# Designing a nanobody against ribosomal protein bS6

The target is the bacterial small ribosomal subunit protein bS6.

Target sequence: MRKYELMLILNPELGDAGAATLLAEVKTELEAVGTKIDKEDIWGVKDLAYKINNSKTGYYVLFNLSLEKGDFFAVTNHFNLKKDIWRNMFVRLED

Starting nanobody, numbered sequentially along the chain: QVQLQESGGGLVQAGGSLRLSCAASGTTSIIEYMGWYRQAPGKERELVAGIWYDGNTIYADSVKGRFTISRDNAKNTVYLQMNSLKPEDTAVYYCAVSIKSPGEPGVYVRYWGQGTQVTVSS

Co-folded model of the target and the binder:
Amino acid sequence: MRKYELMLILNPELGDAGAATLLAEVKTELEAVGTKIDKEDIWGVKDLAYKINNSKTGYYVLFNLSLEKGDFFAVTNHFNLKKDIWRNMFVRLED
Amino acid sequence: QVQLQESGGGLVQAGGSLRLSCAASGTTSIIEYMGWYRQAPGKERELVAGIWYDGNTIYADSVKGRFTISRDNAKNTVYLQMNSLKPEDTAVYYCAVSIKSPGEPGVYVRYWGQGTQVTVSS
């Protein structure tokens, strides 16, 4: 079972309700490729050192994930196309 | 392979300051992300602060305003300036880096240092 961290920065203009809706879509896509979501850590709106999309803030979320088979290539490409996901970074954790 | 060397830990009185450094070697790839994590005895390792290649940062709420993360991309080195230290900050501090995976497109690999002890006495 491979362990991963997923960092997301979402559009802060979504608010908590909009972010929850987008995160539900994210979780559905992760589960569709066989991902177990071990933890979701919502940090909320945080200051950015540099602007993203002319914004001084971003909505931060961290996931801990487990994946038995497959990879995140298709999911990464799909997340890169979502306008309200400003950044995504999958990191394989050393077991 | 990738090696990380932390330095700057030690014993300090509450209200004092320490500066941690971590130099990465053994790679010619761009280090996309560098971060500081800490682990107190009996607790899980937690993110303290992170910094991306473009200079964007994130801080845990417990350290915001007291700690400052920075990086020197030419030296592949990350720093953590820790001011107004509290006994609750006592932990082993680990640096970590994330570099593109050669074998998994769209994924990064995280490498960890050996850790440096920070002890804040009352």
């Amino acid at each position: 079972m491979r362990k991963y961290e997923l960092m997301l920065i979402l559009n802060p203009e979504l608010g908590d309700a909009g972010a929850a809706t987008l995160l539900a879509e994210v979780k559905t896509e992760l589960e569709a490729v066989g991902t177990k979501i071990d933890k979701e850590d919502i940090w909320g709106v945080k200051d950015l050192a540099y602007k993203i999309n002319n914004s001084k803030t971003g909505y931060y979320v961290l996931f801990n994930l487990s994946l038995e088979k497959g990879d995140f290539f298709a999911v990464t490409n799909h997340f890169n196309l979502k306008k309200d996901i400003w950044r995504n970074m999958f990191v394989r954790l050393e077991d | 392979q990738v090696q990380l060397q932390e330095s700057g830990g030690g014993l300090v009185q509450a209200g004092g300051s320490l500066r941690l450094s971590c130099a990465a070697s053994g790679t010619t790839s761009i280090i996309e992300y560098m971060g500081w994590y800490r682990q107190a005895p009996g607790k899980e390792r937690e993110l303290v602060a992170g910094i991306w290649y473009d200079g964007n940062t994130i801080y845990a709420d417990s350290v915001k305003g007291r700690f400052t993360i920075s990086r020197d991309n030419a030296k592949n080195t990350v720093y953590l300036q820790m001011n107004s230290l509290k006994p609750e900050d006592t932990a082993v501090y680990y640096c970590a880096v994330s570099i593109k995976s050669p074998g998994e497109p769209g994924v990064y690999v995280r490498y960890w240092g050996q850790g440096t002890q920070v002890t804040v006495s009352s």

All structures and binding effects described here come from computer prediction, not from laboratory measurement.

## Val107 to Thr

What happens when Val107, in the nanobody's CDR3 loop, becomes Thr?

Prediction: Affinity increases, and this variant becomes the current lead. Valine lies against the target's Tyr4 and Phe90, and threonine keeps both contacts. It has a similar branched shape, with a hydroxyl in place of a methyl group. No new hydrogen bond appears, so the contacts leave the gain unexplained.

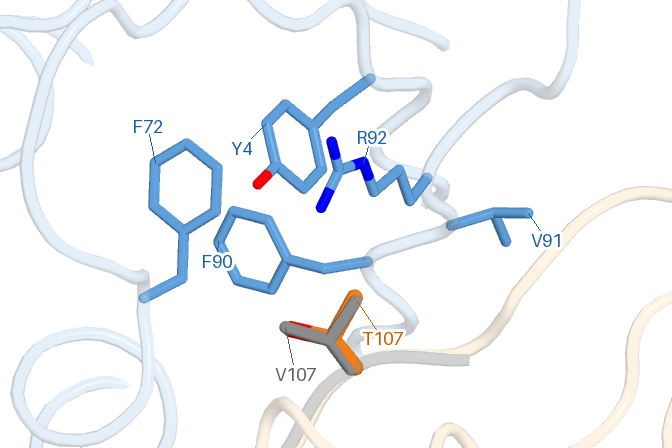
Binder Val107 to Thr beside target Tyr4 and Phe90, with the old side chain gray, the new one orange and target residues blue. These views use one predicted model apiece and draw its polar contacts as dashes; a bond that most other predictions lack is treated as absent in the text.

## Tyr108 to Met

How does the current lead respond if Tyr108, next along CDR3, becomes Met?

Prediction: The effect is negative. Tyrosine rests against target Met89 and Val91, while its backbone hydrogen-bonds to the backbone of target Phe90 and Arg92. The methionine variant cannot be placed reliably, so its contacts are unknown. A flexible chain may support this backbone pairing less well than a flat ring.

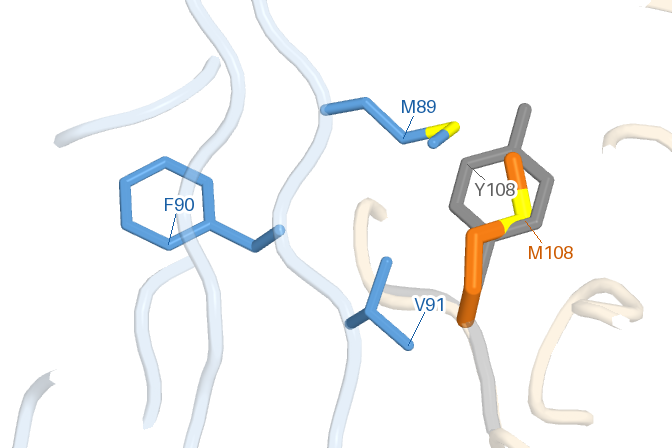
Binder Tyr108 to Met, with target Met89, Phe90 and Val91.

## Asp54 to Tyr

What follows from replacing Asp54 in CDR2 with Tyr?

Prediction: Affinity decreases. Aspartate forms a salt bridge with target Arg87, which neutral tyrosine cannot reproduce. The variant's binding arrangement is uncertain, but the missing charge is a plausible cause.

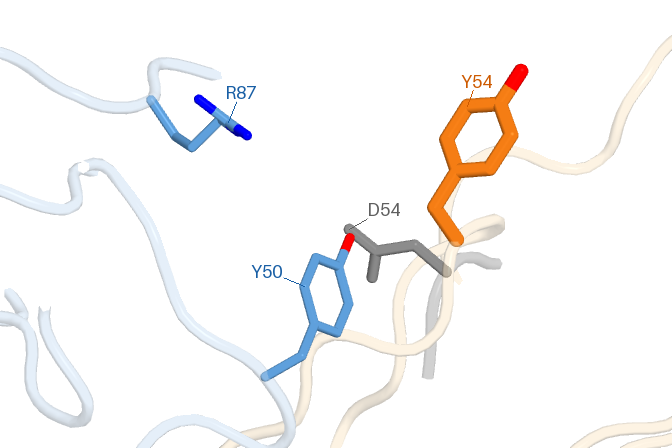
Binder Asp54 to Tyr, with target Tyr50 and Arg87.

## Tyr33 to Arg

In CDR1, what does Arg do in place of Tyr33?

Prediction: This replacement has a negative effect. The tyrosine ring sits against target Met89, and with arginine no dependable model of the complex emerges. A charged, flexible side chain is probably a poor partner for that nonpolar methionine.

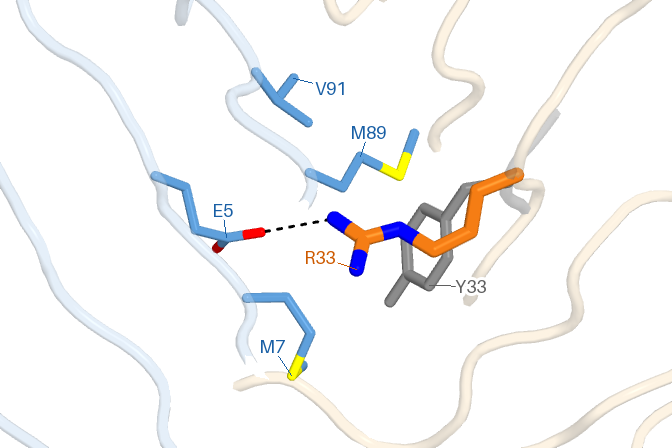
Binder Tyr33 to Arg, with target Glu5, Met7, Met89 and Val91.

## Asp54 to Ile

How does the nanobody fare with a branched hydrocarbon, Ile, in place of Asp54?

Prediction: Affinity falls. The salt bridge to target Arg87 disappears, and isoleucine only grazes target Tyr50. Binder Asn56 also loses its hydrogen bond to the backbone of target Ala49, and binder Thr107 loses contact with target Phe90. The faint new contact seems too little to offset these losses.

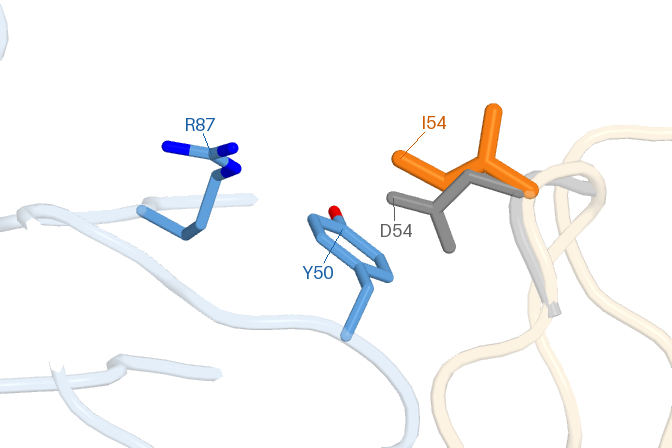
Binder Asp54 to Ile, with target Tyr50 and Arg87.

## Tyr108 to Ile

And what if Ile replaces Tyr108 in CDR3?

Prediction: The effect is strongly negative. The model gives no trustworthy placement to compare with tyrosine's contacts along target Met89 to Arg92. Methionine and isoleucine are both hydrophobic, so that property alone appears insufficient here. Both lack the broad face of an aromatic ring.

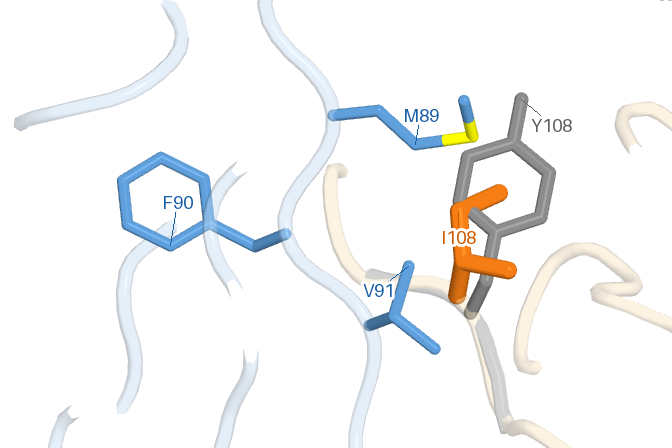
Binder Tyr108 to Ile, with target Met89, Phe90 and Val91.

## Val109 to Ile

What comes of lengthening Val109 in CDR3 to Ile?

Prediction: Affinity is essentially unchanged, and the current lead stays. Valine only brushes target Val91 and Arg92, and isoleucine adds an equally faint approach to target Glu94. Binder Trp52 loses contact with target Tyr60, as does binder Thr107 with target Phe90, at no evident net cost. Side chain 109 seems to contribute little to the interface.

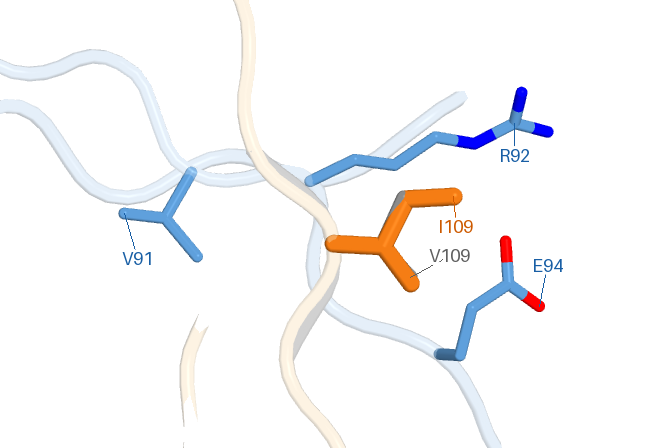
Binder Val109 to Ile, with target Val91, Arg92 and Glu94.

## Asp54 to Trp

What is the effect of the largest side chain, Trp, in place of Asp54?

Prediction: It is negative. Despite its size, tryptophan merely skims target Tyr50, and the salt bridge to target Arg87 is gone. Tyr, Ile and Trp differ in shape but all remove the negative charge, which suggests that charge is what this position supplies.

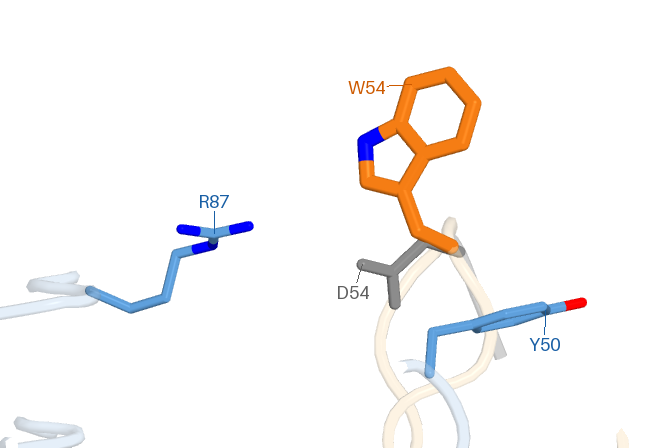
Binder Asp54 to Trp, with target Tyr50 and Arg87.

## Tyr33 to Trp

What does the same large side chain do in place of Tyr33 in CDR1?

Prediction: Affinity increases greatly, making this variant the current lead, with Thr107 carried along. Where tyrosine contacts target Met89, tryptophan reaches both Met89 and Met7. Framework residue Tyr37 of the binder also gains a hydrogen bond to target Glu5. Methionine side chains fit well against aromatic faces, and the larger ring system probably covers this patch more fully.

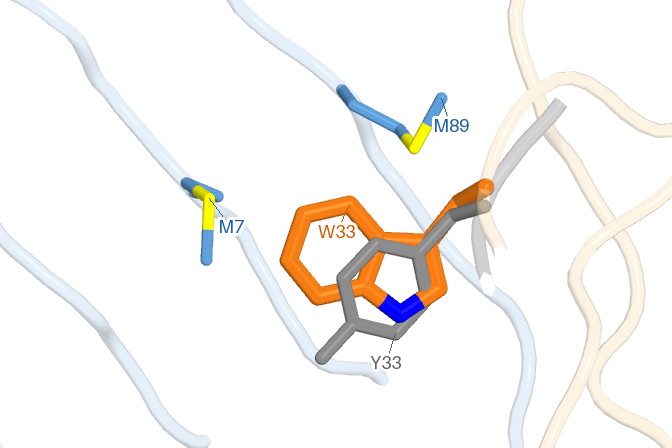
Binder Tyr33 to Trp, with target Met7 and Met89.

## Tyr108 to Phe

What happens when Tyr108 in CDR3 loses its hydroxyl and becomes Phe?

Prediction: The effect is positive, and Phe108 joins Trp33 and Thr107 in the current lead. Phenylalanine keeps the contacts with target Met89 and Val91 and the backbone hydrogen bonds to target Phe90 and Arg92. Elsewhere, binder Asn56 picks up contact with target Leu48. Set beside the Met and Ile variants, this suggests that the ring matters and the hydroxyl is dispensable. A less polar ring may suit these neighbors, though its unchanged contacts do not establish why.

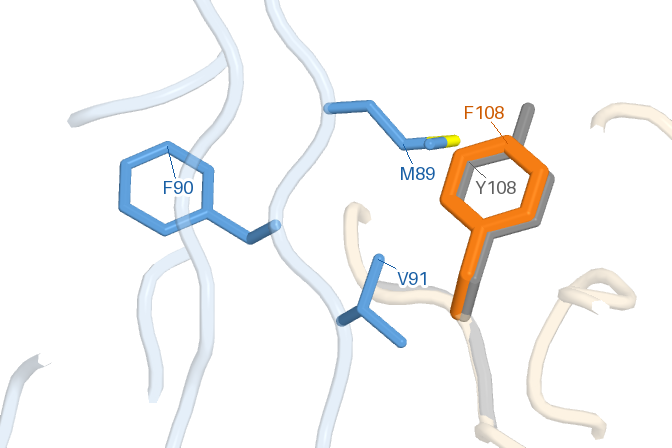
Binder Tyr108 to Phe, with target Met89, Phe90 and Val91.

## Ile58 to Met

How does swapping Ile58 in CDR2 for the longer Met play out?

Prediction: Affinity decreases. Isoleucine nestles against target Trp43, Lys46 and Tyr60. Methionine keeps Trp43 and Tyr60 but trades Lys46 for Leu62, and the backbone of binder Thr57 gains a hydrogen bond to target Tyr60. The new contacts evidently do not compensate, perhaps because the compact, stiffer isoleucine fits this site better.

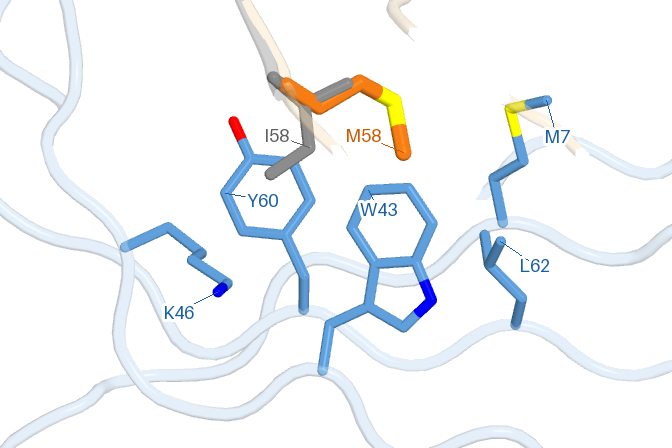
Binder Ile58 to Met, with target Trp43, Lys46, Tyr60 and Leu62.

## Trp33 to Ile

What if Trp33 in CDR1 gives way to Ile?

Prediction: A large decrease in affinity follows. Isoleucine still meets target Met89 but no longer reaches target Met7. The loss spreads into CDR2, where binder Trp52 parts from target Arg87 and Met89, and binder Asn56 from target Leu48. A large ring at position 33 may both cover the methionines and help seat the neighboring loop.

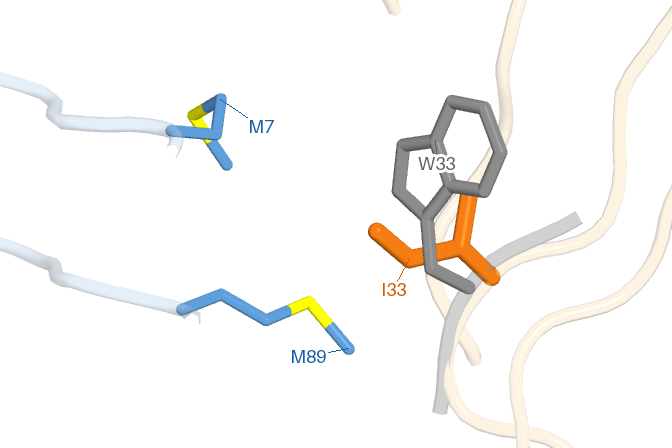
Binder Trp33 to Ile, with target Met7 and Met89.

## Tyr59 to Leu

What results from replacing Tyr59 in CDR2 with Leu?

Prediction: The effect on binding is negative. Both side chains make only marginal contact with target Trp43 and Lys46, so direct contacts explain little. Next door, binder Ile58 loses target Lys46, while the backbone of binder Thr57 gains a hydrogen bond to target Tyr60. The Met58 variant shows the same exchange, hinting that tyrosine helps hold this segment in a favorable position.

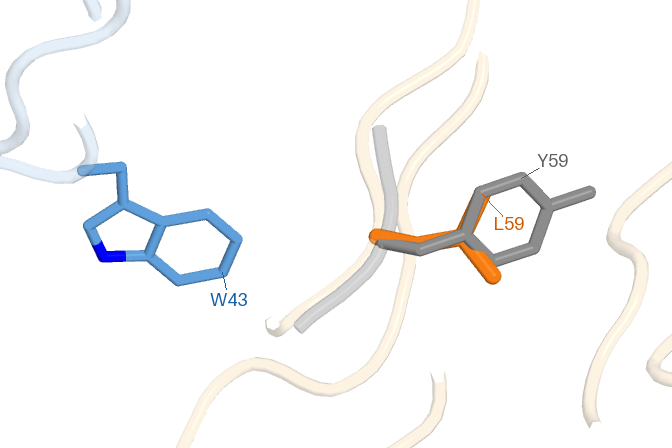
Binder Tyr59 to Leu, with target Trp43.

## Gly106 to Ile

What happens when Gly106 in CDR3 acquires a side chain as Ile?

Prediction: Affinity drops sharply. Glycine's backbone hydrogen-bonds to target Thr76. Isoleucine loses that bond, although it lies against Phe73 and Thr76 in a target helix and binder Thr107 regains contact with target Phe90. Glycine permits backbone angles that a branched residue resists, so the loop may need that freedom more than it needs extra contact.

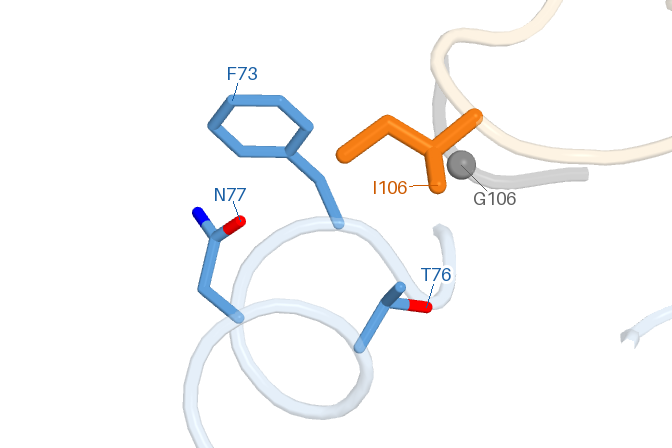
Binder Gly106 to Ile, with target Phe73, Thr76 and Asn77.

## Glu104 to Arg

What does reversing a charge in CDR3 do, with Arg in place of Glu104?

Prediction: The effect is large and negative. Glutamate forms salt bridges with target Arg2 and Arg92, hydrogen-bonds to target Tyr4 and lies against Tyr4 and Asp71. Arginine instead puts a positive charge close to those same arginines, so attraction probably turns into repulsion. Binder Thr107 also loses target Tyr4, and binder Trp52 exchanges contact with target Met89 for Tyr60.

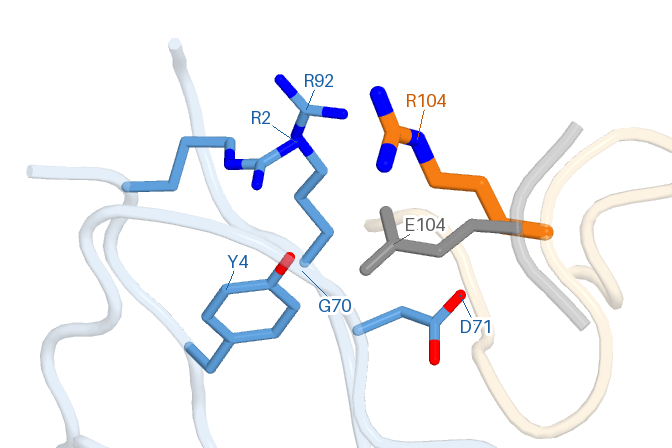
Binder Glu104 to Arg, with target Arg2, Tyr4, Asp71 and Arg92.

## Glu32 to Val

And what of removing a charge in CDR1, by changing Glu32 to Val?

Prediction: The effect is about neutral, and the replacement is not kept. In the current lead, glutamate has no salt bridge to the target and only grazes its Met89. Valine does the same, while binder Thr107 regains contact with target Phe90. With no charged partner across the interface, this glutamate apparently has little to lose.

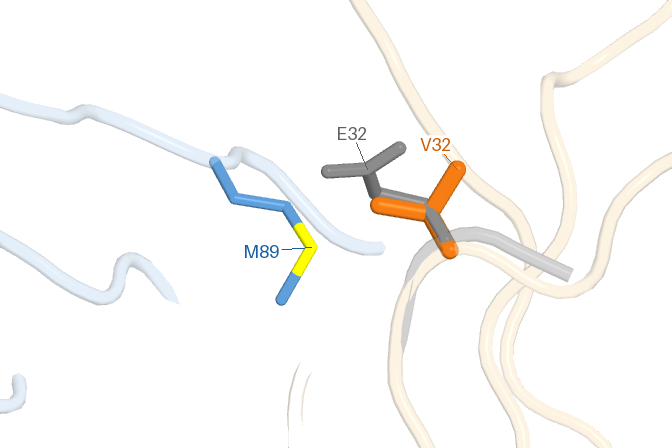
Binder Glu32 to Val, with target Met89.

## The resulting nanobody

The best design carries Val107 to Thr, Tyr33 to Trp and Tyr108 to Phe. Its predicted affinity is far higher than that of the starting nanobody, and its interface is modelled with confidence.

Final sequence: QVQLQESGGGLVQAGGSLRLSCAASGTTSIIEWMGWYRQAPGKERELVAGIWYDGNTIYADSVKGRFTISRDNAKNTVYLQMNSLKPEDTAVYYCAVSIKSPGEPGTFVRYWGQGTQVTVSS

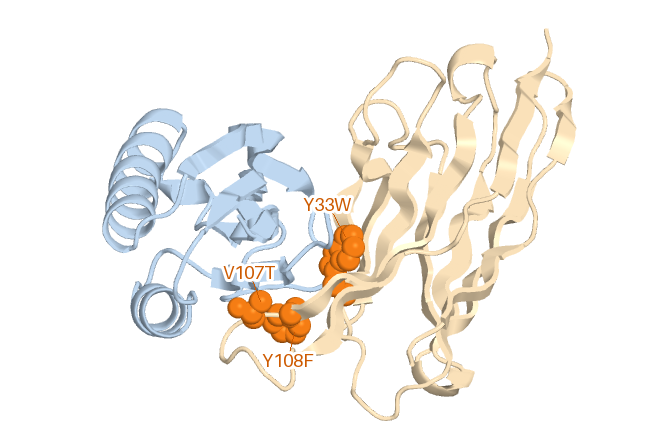
The whole final complex, with the target pale blue, the binder pale orange and the side chains that differ from the start as orange spheres.

## What does bS6 want from a binder?

The predictions favor aromatic rings over the nonpolar strand surface formed by target Met7, Met89 and Val91. Binder position 33 does best with Trp and position 108 with Phe, while binder Trp52 covers the methionines as well. The backbones of binder Phe108 and Arg110 pair with the target strand at Phe90 and Arg92.

Around this core, they favor acidic side chains facing the target's arginines: binder Glu104 for Arg2 and Arg92, and binder Asp54 for Arg87. Modelled salt bridges also join binder Arg110, Asp61 and Lys64 to target Glu5, Lys46 and Asp47, respectively, though no variant tests them.

In the binder's loops, the predictions prefer Thr107 beside target Tyr4, Gly106 by target Thr76, and Ile58 with its neighbor Tyr59 near target Trp43. Binder positions 32 and 109 tolerate the replacements tried without benefiting from them.

They disfavor losing the rings at binder positions 33, 59 and 108, removing or reversing the charges that face the target's arginines, and adding bulk at position 106, even when it brings new contacts.